# Mutating a nanobody against nitrogen regulatory protein P-II

The nanobody covers a mostly helical surface of the bacterial nitrogen regulatory protein P-II, where hydrophobic side chains lie among charged and polar ones, bordered by a loop. All structures and binding effects here are calculated, and only experiments could confirm them.

Target sequence: MKKIEAIIRSSHFYPVKDALHKIGIDFFTFQDVKGVGNQKSEKTIYRGQEYDLGSIARTKITIVASNDSVDEIINAILCSARTGEIGDGKIFISPIEQAIRIRSGERDITAL

Starting nanobody: QVQLVESGGGLVQPGGSLRLSCAASGFTISSNFMSWVRQAPGEGFEWVSSIFSSGKTIDGDSAKGRFTTSRDDAKNTLYLQMSNLQPEDTGVYYCATVRRTPDNEYKFSWGQGTQVTVSS

The two are predicted to dock like this:
């Protein structure tokens, strides 16, 4: 199993959610986040007008999935979240040792 | 080595239809994730639709209900059938692929694009 964490433009959340839905990924968490990164150029132009929207908001999506689904999920996120501009975000992939459903104690794939 | 060549663009009136083609070489499209993206003048790229190696398709909001992505595996060619075109569909349409390399990287490859212009 893998954990997939995607930090995307908040404006692209619904396109990403729709793409994930179409591949059968209907259960995941998301949260508003703030980051400090290489987009300092957007703050240096904050009085410059046309670049302010690119620095405003980020959404973090967290998905735990089987190894067989990882590439499909990554591709769905990449295609639906990409603009080609600085600030499109990043995807982090990490192993998950175990998943446990709180209600039943089911483990791993059956807990998802 | 990897090449993607788009064609089939042109000038159409609002409500018209076009079929775009993307001839691929240097890899097999049926084994890869393939996408259509577009760029209006002065805008960033907008995802239009994608097809997985399985043949499953996913569409962006702007394409939903109007555009259909398909492929011909024997010709190694990706298609975008566009219907009910509107002026806001004007832009350069690109065929793209995202491939997982042996080094576990995701590599983007793009064609040169084909111009679609919707105006009366």
């Amino acid at each position: 199993m893998k954990k997939i964490e995607a930090i995307i433009r908040s404006s692209h959340f619904y396109p990403v959610k729709d793409a994930l839905h179409k591949i059968g990924i209907d259960f995941f968490t998301f949260q508003d986040v703030k980051g400090v990164g290489n987009q300092k150029s957007e703050k240096t132009i904050y009085r410059g007008q046309e670049y302010d929207l690119g620095s405003i908001a980020r959404t973090k999506i967290t998905i735990v999935a089987s190894n067989d689904s990882v590439d499909e999920i990554i591709n769905a996120i990449l295609c639906s979240a990409r603009t080609g501009e600085i600030g499109d975000g990043k995807i982090f992939i990490s192993p998950i040792e175990q998943a446990i459903r709180i209600r039943s104690g089911e483990r791993d794939i059956t807990a998802l | 080595q990897v090449q993607l060549v788009e064609s089939g663009g042109g000038l159409v009136q609002p409500g018209g239809s076009l079929r775009l083609s993307c001839a691929a070489s240097g890899f097999t499209i049926s084994s890869n994730f393939m996408s259509w993206v577009r760029q209006a003048p002065g805008e960033g790229f907008e995802w239009v639709s994608s097809i997985f190696s399985s043949g499953k398709t996913i569409d962006g909001d702007s394409a939903k209900g109007r555009f259909t992505t398909s492929r011909d595996d024997a010709k190694n060619t990706l298609y975008l059938q566009m219907s009910n075109l509107q002026p806001e569909d004007t832009g350069v349409y690109y065929c793209a692929t995202v491939r997982r390399t042996p080094d576990n990287e995701y590599k983007f490859s793009w064609g040169q694009g084909t111009q679609v212009t919707v105006s009366s």

Numbering is sequential along each chain, with no antibody scheme. Initially, the binder's CDR1 lies over target Asn75 and Cys79, CDR2 over Lys22, Ile23 and Glu72, and CDR3 over Asp71, Ile74 and Leu78. Framework residues reach the target loop at Arg82 and Thr83. Every mutation is in the binder, and each variant is compared with the parent sequence, the best design up to that point.

## 1. Positions 104 and 107

With Asn104→Asp/Lys107→Ser, predicted binding is much weaker, and the parent sequence stays. Neither CDR3 residue has a steady target contact beforehand, yet the variant has no reliable placement. The pair makes the loop more negative, but the contacts do not explain the loss.

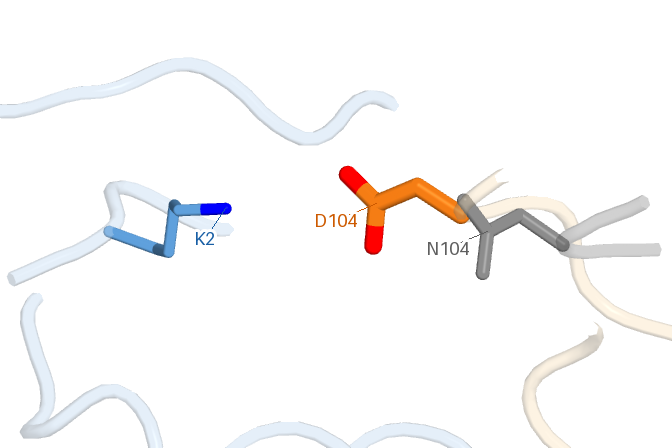
Asn104→Asp and target Lys2, with the old side chain in gray, the new one in orange and target residues in blue. Throughout, dashed lines are the polar contacts of just the one model drawn; the discussion ignores those that don't recur across predictions.

## 2. Positions 28, 33 and 56

Thr28→Ser/Phe33→Pro/Lys56→Arg gives stronger predicted binding and becomes the parent sequence. In CDR1, position 28 stays off the interface, while Phe33 against target Asn75 and Cys79 gives way to Pro33 against Asp71 and Asn75. In CDR2, Lys56 touches target Ile23, whereas Arg56 forms a salt bridge with Glu72.

The whole binder shifts. Its Ser35 now hydrogen-bonds to target Asn75, Val37 meets Cys79, and Trp47 trades Ser80 for Lys22. Binder Phe45 loses its backbone hydrogen bond to Thr83, and Tyr106 leaves Leu78. The compact proline may permit this reseating, but no mutation can be credited alone.

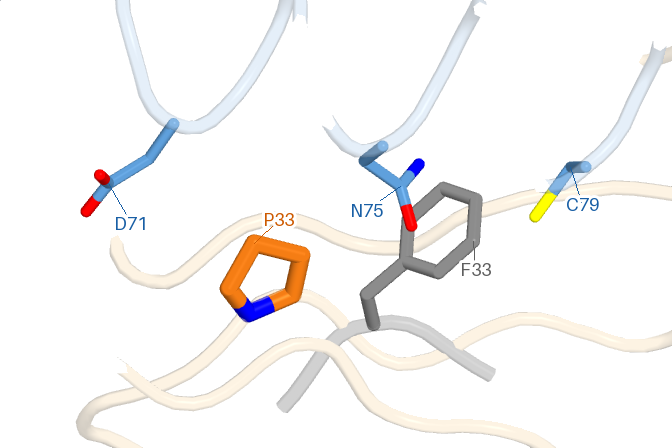
Phe33→Pro with target Asp71, Asn75 and Cys79.

## 3. Positions 52 and 98

Predicted binding is far weaker for Phe52→Arg/Val98→Ser, which is dropped. In the parent sequence, CDR2's Phe52 rests on target Ile23 and Glu72, and CDR3's Val98 on Ile74, Asn75 and Leu78. The variant cannot be docked with confidence, plausibly because charged and polar replacements cover these hydrophobic patches poorly.

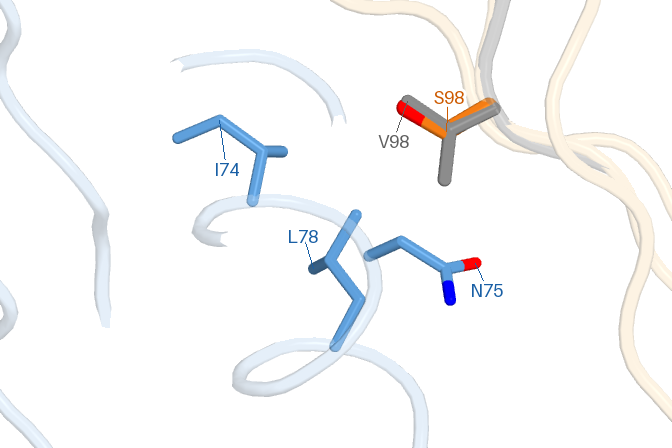
Val98→Ser, laid onto the earlier design's pose, with target Ile74, Asn75 and Leu78.

## 4. Positions 59 and 108

Asp59→Glu/Phe108→Tyr makes predicted binding much weaker and is not kept. Asp59 in CDR2 only grazes target Lys22, while Phe108 in CDR3 lies against Leu78 and Arg82. No dependable pose emerges. Tyrosine's hydroxyl may sit badly near the leucine, although the longer acid at 59 could also contribute.

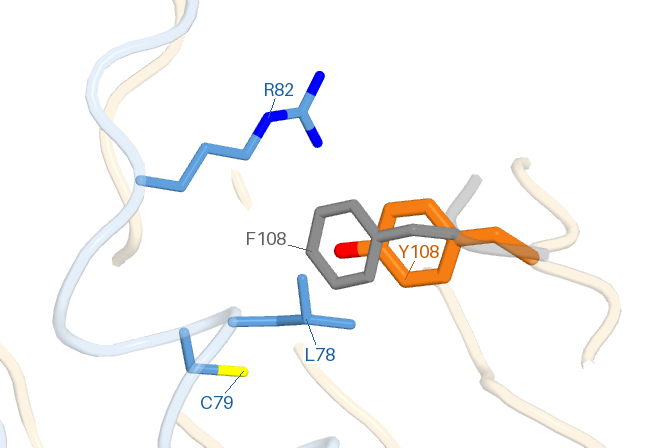
Phe108→Tyr with target Leu78, Cys79 and Arg82.

## 5. Positions 58, 106 and 108

Ile58→Leu/Tyr106→Phe/Phe108→Tyr is set aside with far weaker predicted binding. Before mutation, Ile58 touches target Lys22, and Tyr106 covers Val70, Ile74 and Ile93 while hydrogen-bonding to Asp71. Phenylalanine cannot make that bond, and the variant's placement is uncertain. Tyr108 recurs from variant 4, which makes it a suspect without isolating it.

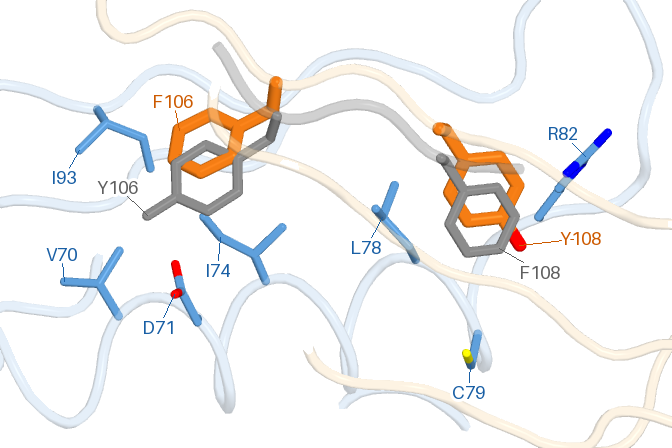
Tyr106→Phe/Phe108→Tyr with target Val70, Asp71, Ile74, Leu78, Cys79, Arg82 and Ile93.

## 6. Position 58

Ile58→Val strengthens predicted binding and joins the parent sequence. Valine keeps this CDR2 position's contact with target Lys22 and adds Ile23. One carbon smaller but still branched near the backbone, it may fit more snugly against the helix.

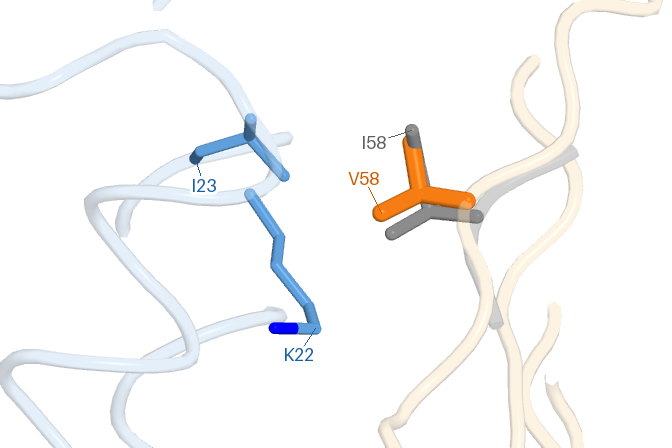
Ile58→Val with target Lys22 and Ile23.

## 7. Position 104

Asn104→Asp alone leaves predicted binding about the same and is not adopted. Asparagine has no steady partner, whereas aspartate forms a salt bridge with Lys2 on a target strand. Binder Phe45 gains contact with target Arg82, and Val98 with Asp71. However, the binder loses the Arg56 bridge to Glu72, the Tyr106 bond to Asp71 and the Phe108 contact with Arg82. The changes appear to cancel.

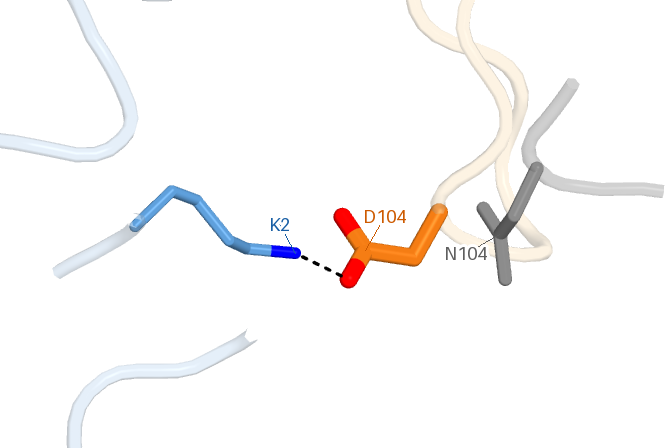
Asn104→Asp with target Lys2.

## 8. Position 57

Predicted binding is essentially unchanged by Thr57→Ile, so threonine stays. Neither side chain at this CDR2 position engages the target steadily, and the added hydrophobic surface apparently has nothing to cover.

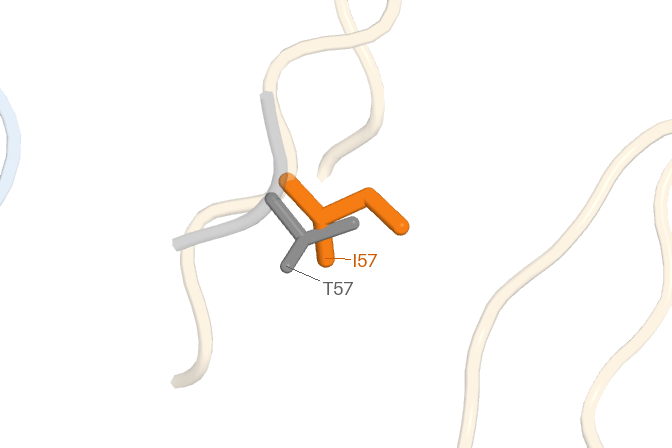
Arg-adjacent mutation Thr57→Ile, with no target residue close enough to draw.

## 9. Position 56

With Arg56→Ser, predicted binding is much weaker, and arginine is retained. Short, neutral serine cannot replace the salt bridge to target Glu72, and the binder finds no convincing pose. Variant 7 loses that bridge at no net cost, so the side chain's length or overall charge may matter too.

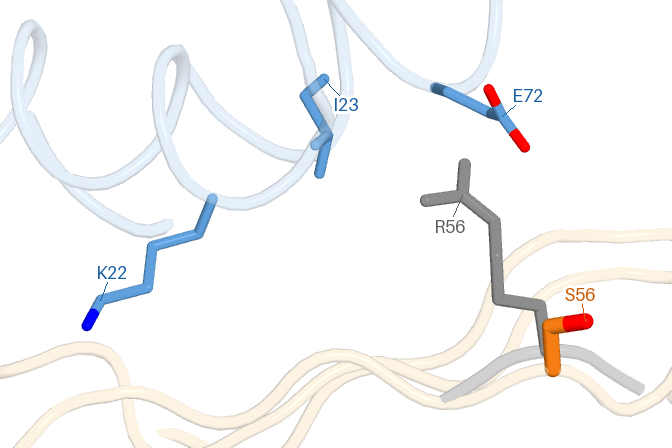
Arg56→Ser with target Lys22, Ile23 and Glu72.

## 10. Position 108

Phe108→Asp sharply weakens predicted binding and is discarded. The ring that lies against target Leu78 and Arg82 becomes a small acid, and no reliable complex results. Although aspartate could in principle pair with the arginine, this site seems to need nonpolar cover for the leucine.

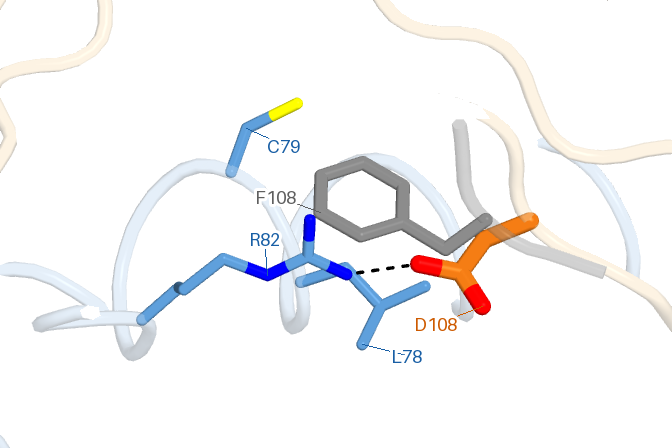
Phe108→Asp with target Leu78, Cys79 and Arg82.

## 11. Positions 104 and 107

On the current parent sequence, Asn104→Asp/Lys107→Ser has little effect on predicted binding and is not carried forward. Asp104 again pairs with target Lys2, and position 107 remains free. Binder Val98 gains contact with target Asp71 as Tyr106 loses its hydrogen bond there. The same pair is very costly in variant 1, so its effect depends on the surrounding sequence.

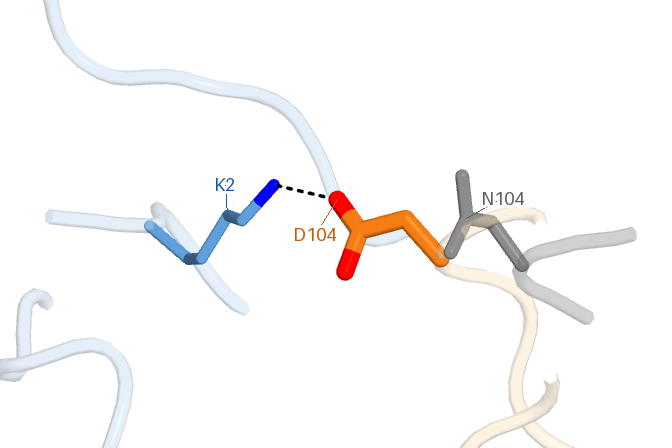
Asn104→Asp with target Lys2.

## 12. Positions 105 and 107

Predicted binding is stronger with Glu105→Arg/Lys107→Ser, and both enter the parent sequence. Neither CDR3 position touches the target steadily, before or after. Elsewhere, binder Arg100 gains a hydrogen bond to the backbone of target Asn67, and Val98 reaches Asp71. Binder Val58 loses Ile23, Phe108 loses Arg82, and Tyr106 gives up its bond to Asp71. The benefit is presumably indirect, perhaps through loop shape or a more positive charge near the target's acids.

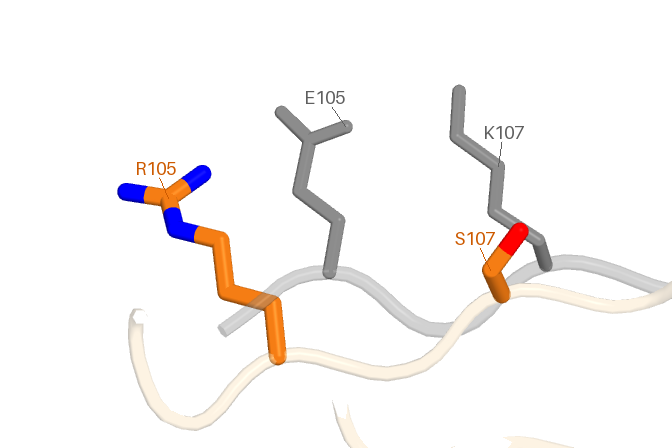
Glu105→Arg/Lys107→Ser, with no target residue close enough to draw.

## 13. Position 52

Phe52→His yields weaker predicted binding, so phenylalanine remains. Histidine keeps the contact with target Glu72 but loses Ile23. Binder Pro33 picks up Glu72, while Ser50 loses its hydrogen bond to Asn75. The smaller, more polar ring probably suits the isoleucine less well, consistent with variant 3.

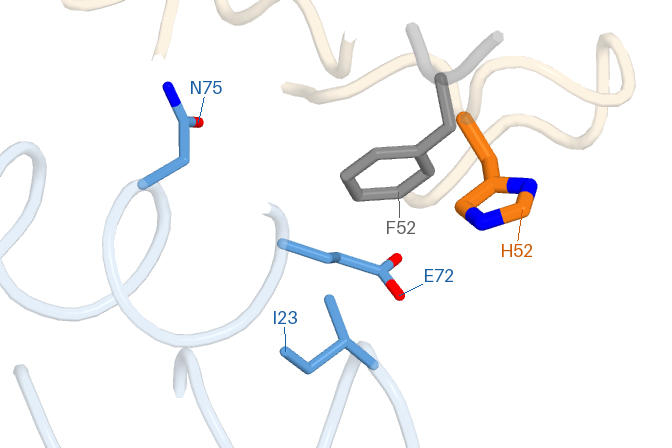
Phe52→His with target Ile23, Glu72 and Asn75.

## 14. Position 31

Ser31→Asp makes no clear difference to predicted binding and is left out. This CDR1 position lacks a steady target partner with either side chain, so the new charge probably faces solvent.

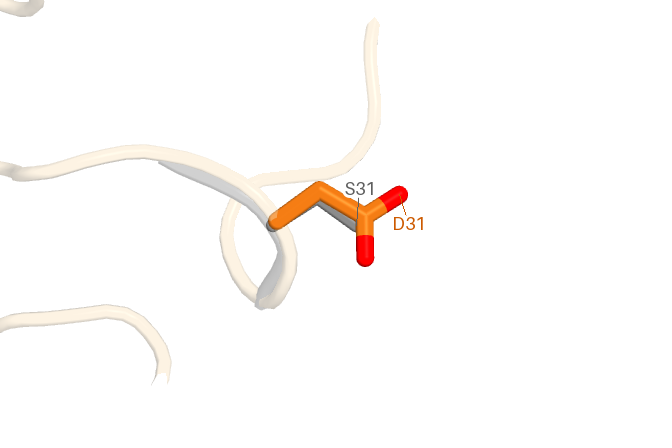
Ser31→Asp, with no target residue close enough to draw.

## 15. Positions 50, 52 and 98

For Ser50→Thr/Phe52→Gly/Val98→Asn, predicted binding is far weaker, and the parent sequence stands. The mutations enlarge the serine bonded to target Asn75, remove the ring over Ile23 and Glu72, and put an amide where valine meets Asp71, Ile74 and Asn75. No pose is trustworthy. Lost hydrophobic contact is a likely cause, though the effects cannot be separated.

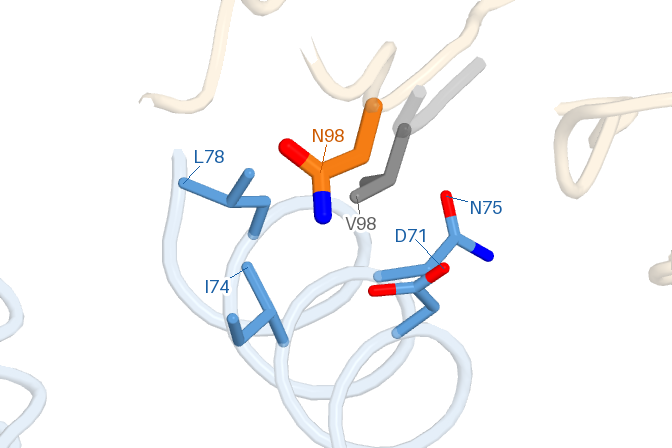
Val98→Asn with target Asp71, Ile74, Asn75 and Leu78.

## 16. Positions 33 and 104

Pro33→Ala/Asn104→Asp keeps predicted binding roughly level and is not taken up. Alanine retains proline's contact with target Asn75 but loses Asp71. Position 104 goes from brushing target Lys2 to forming a salt bridge with it, and binder Val58 regains Ile23. A small residue other than proline thus seems tolerable at 33, at least alongside Asp104.

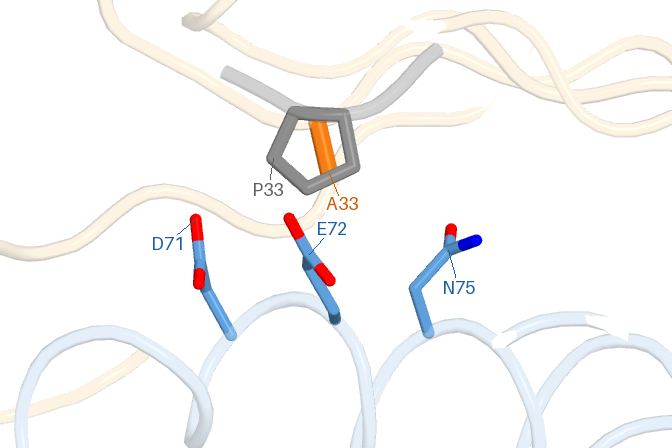
Pro33→Ala with target Asp71, Glu72 and Asn75.

## 17. Positions 33 and 35

Pro33→Leu/Ser35→Ala results in much weaker predicted binding and is not retained. Leucine adds bulk where proline meets target Asp71 and Asn75, and alanine lacks the hydroxyl that bonds to Asn75. Either CDR1 change could explain why the variant has no well-defined placement.

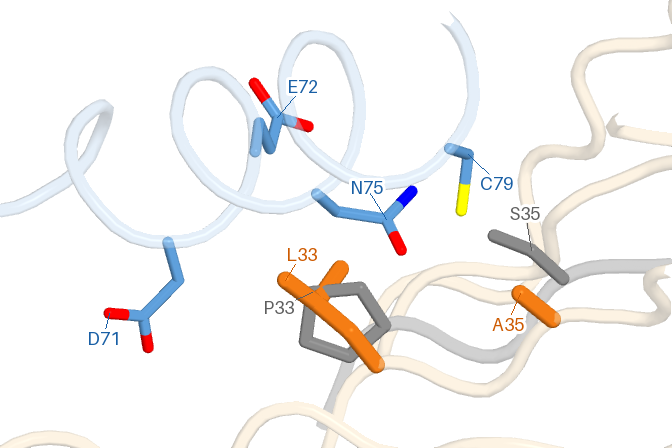
Pro33→Leu/Ser35→Ala with target Asp71, Glu72, Asn75 and Cys79.

## The final design and what this target favors

The best design is variant 12, carrying Thr28→Ser/Phe33→Pro/Lys56→Arg/Ile58→Val/Glu105→Arg/Lys107→Ser. Its predicted binding is much stronger than the starting nanobody's, and its modelled interface is moderately confident.

Final nanobody: QVQLVESGGGLVQPGGSLRLSCAASGFSISSNPMSWVRQAPGEGFEWVSSIFSSGRTVDGDSAKGRFTTSRDDAKNTLYLQMSNLQPEDTGVYYCATVRRTPDNRYSFSWGQGTQVTVSS

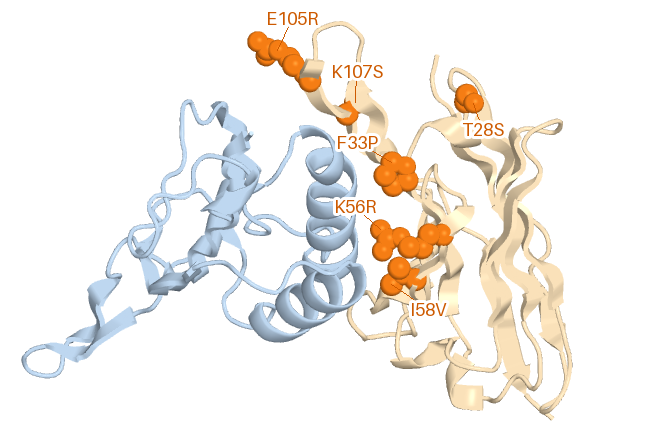
The whole final complex, with the target in pale blue, the binder in pale orange and side chains that differ from the start as orange spheres.

The predictions favor small binder residues around target Asn75: proline or perhaps alanine at 33, with serines at 35 and 50 for hydrogen bonds. They also favor hydrophobic cover, with binder Phe52 on target Ile23, Val58 beside Lys22, Val98 and Tyr106 on Ile74, and Phe108 on Leu78. The framework completes the surface, placing Val37 and Trp47 on target Cys79, and Phe45 and Trp110 on Arg82.

Among charged residues, the models favor a long basic side chain at binder position 56, facing target Glu72. Binder Arg100 also bonds to the backbone of target Asn67, and Asp61 pairs with Lys22. An added salt bridge to target Lys2 brings no net predicted gain, nor do the mutations tried at binder positions 31 and 57.

The predictions argue against shortening Arg56 to serine or making Phe52 or Phe108 more polar. On evidence from combined mutations only, they also discourage polar residues at 98 and pairing a bulkier residue at 33 with loss of the Ser35 hydroxyl.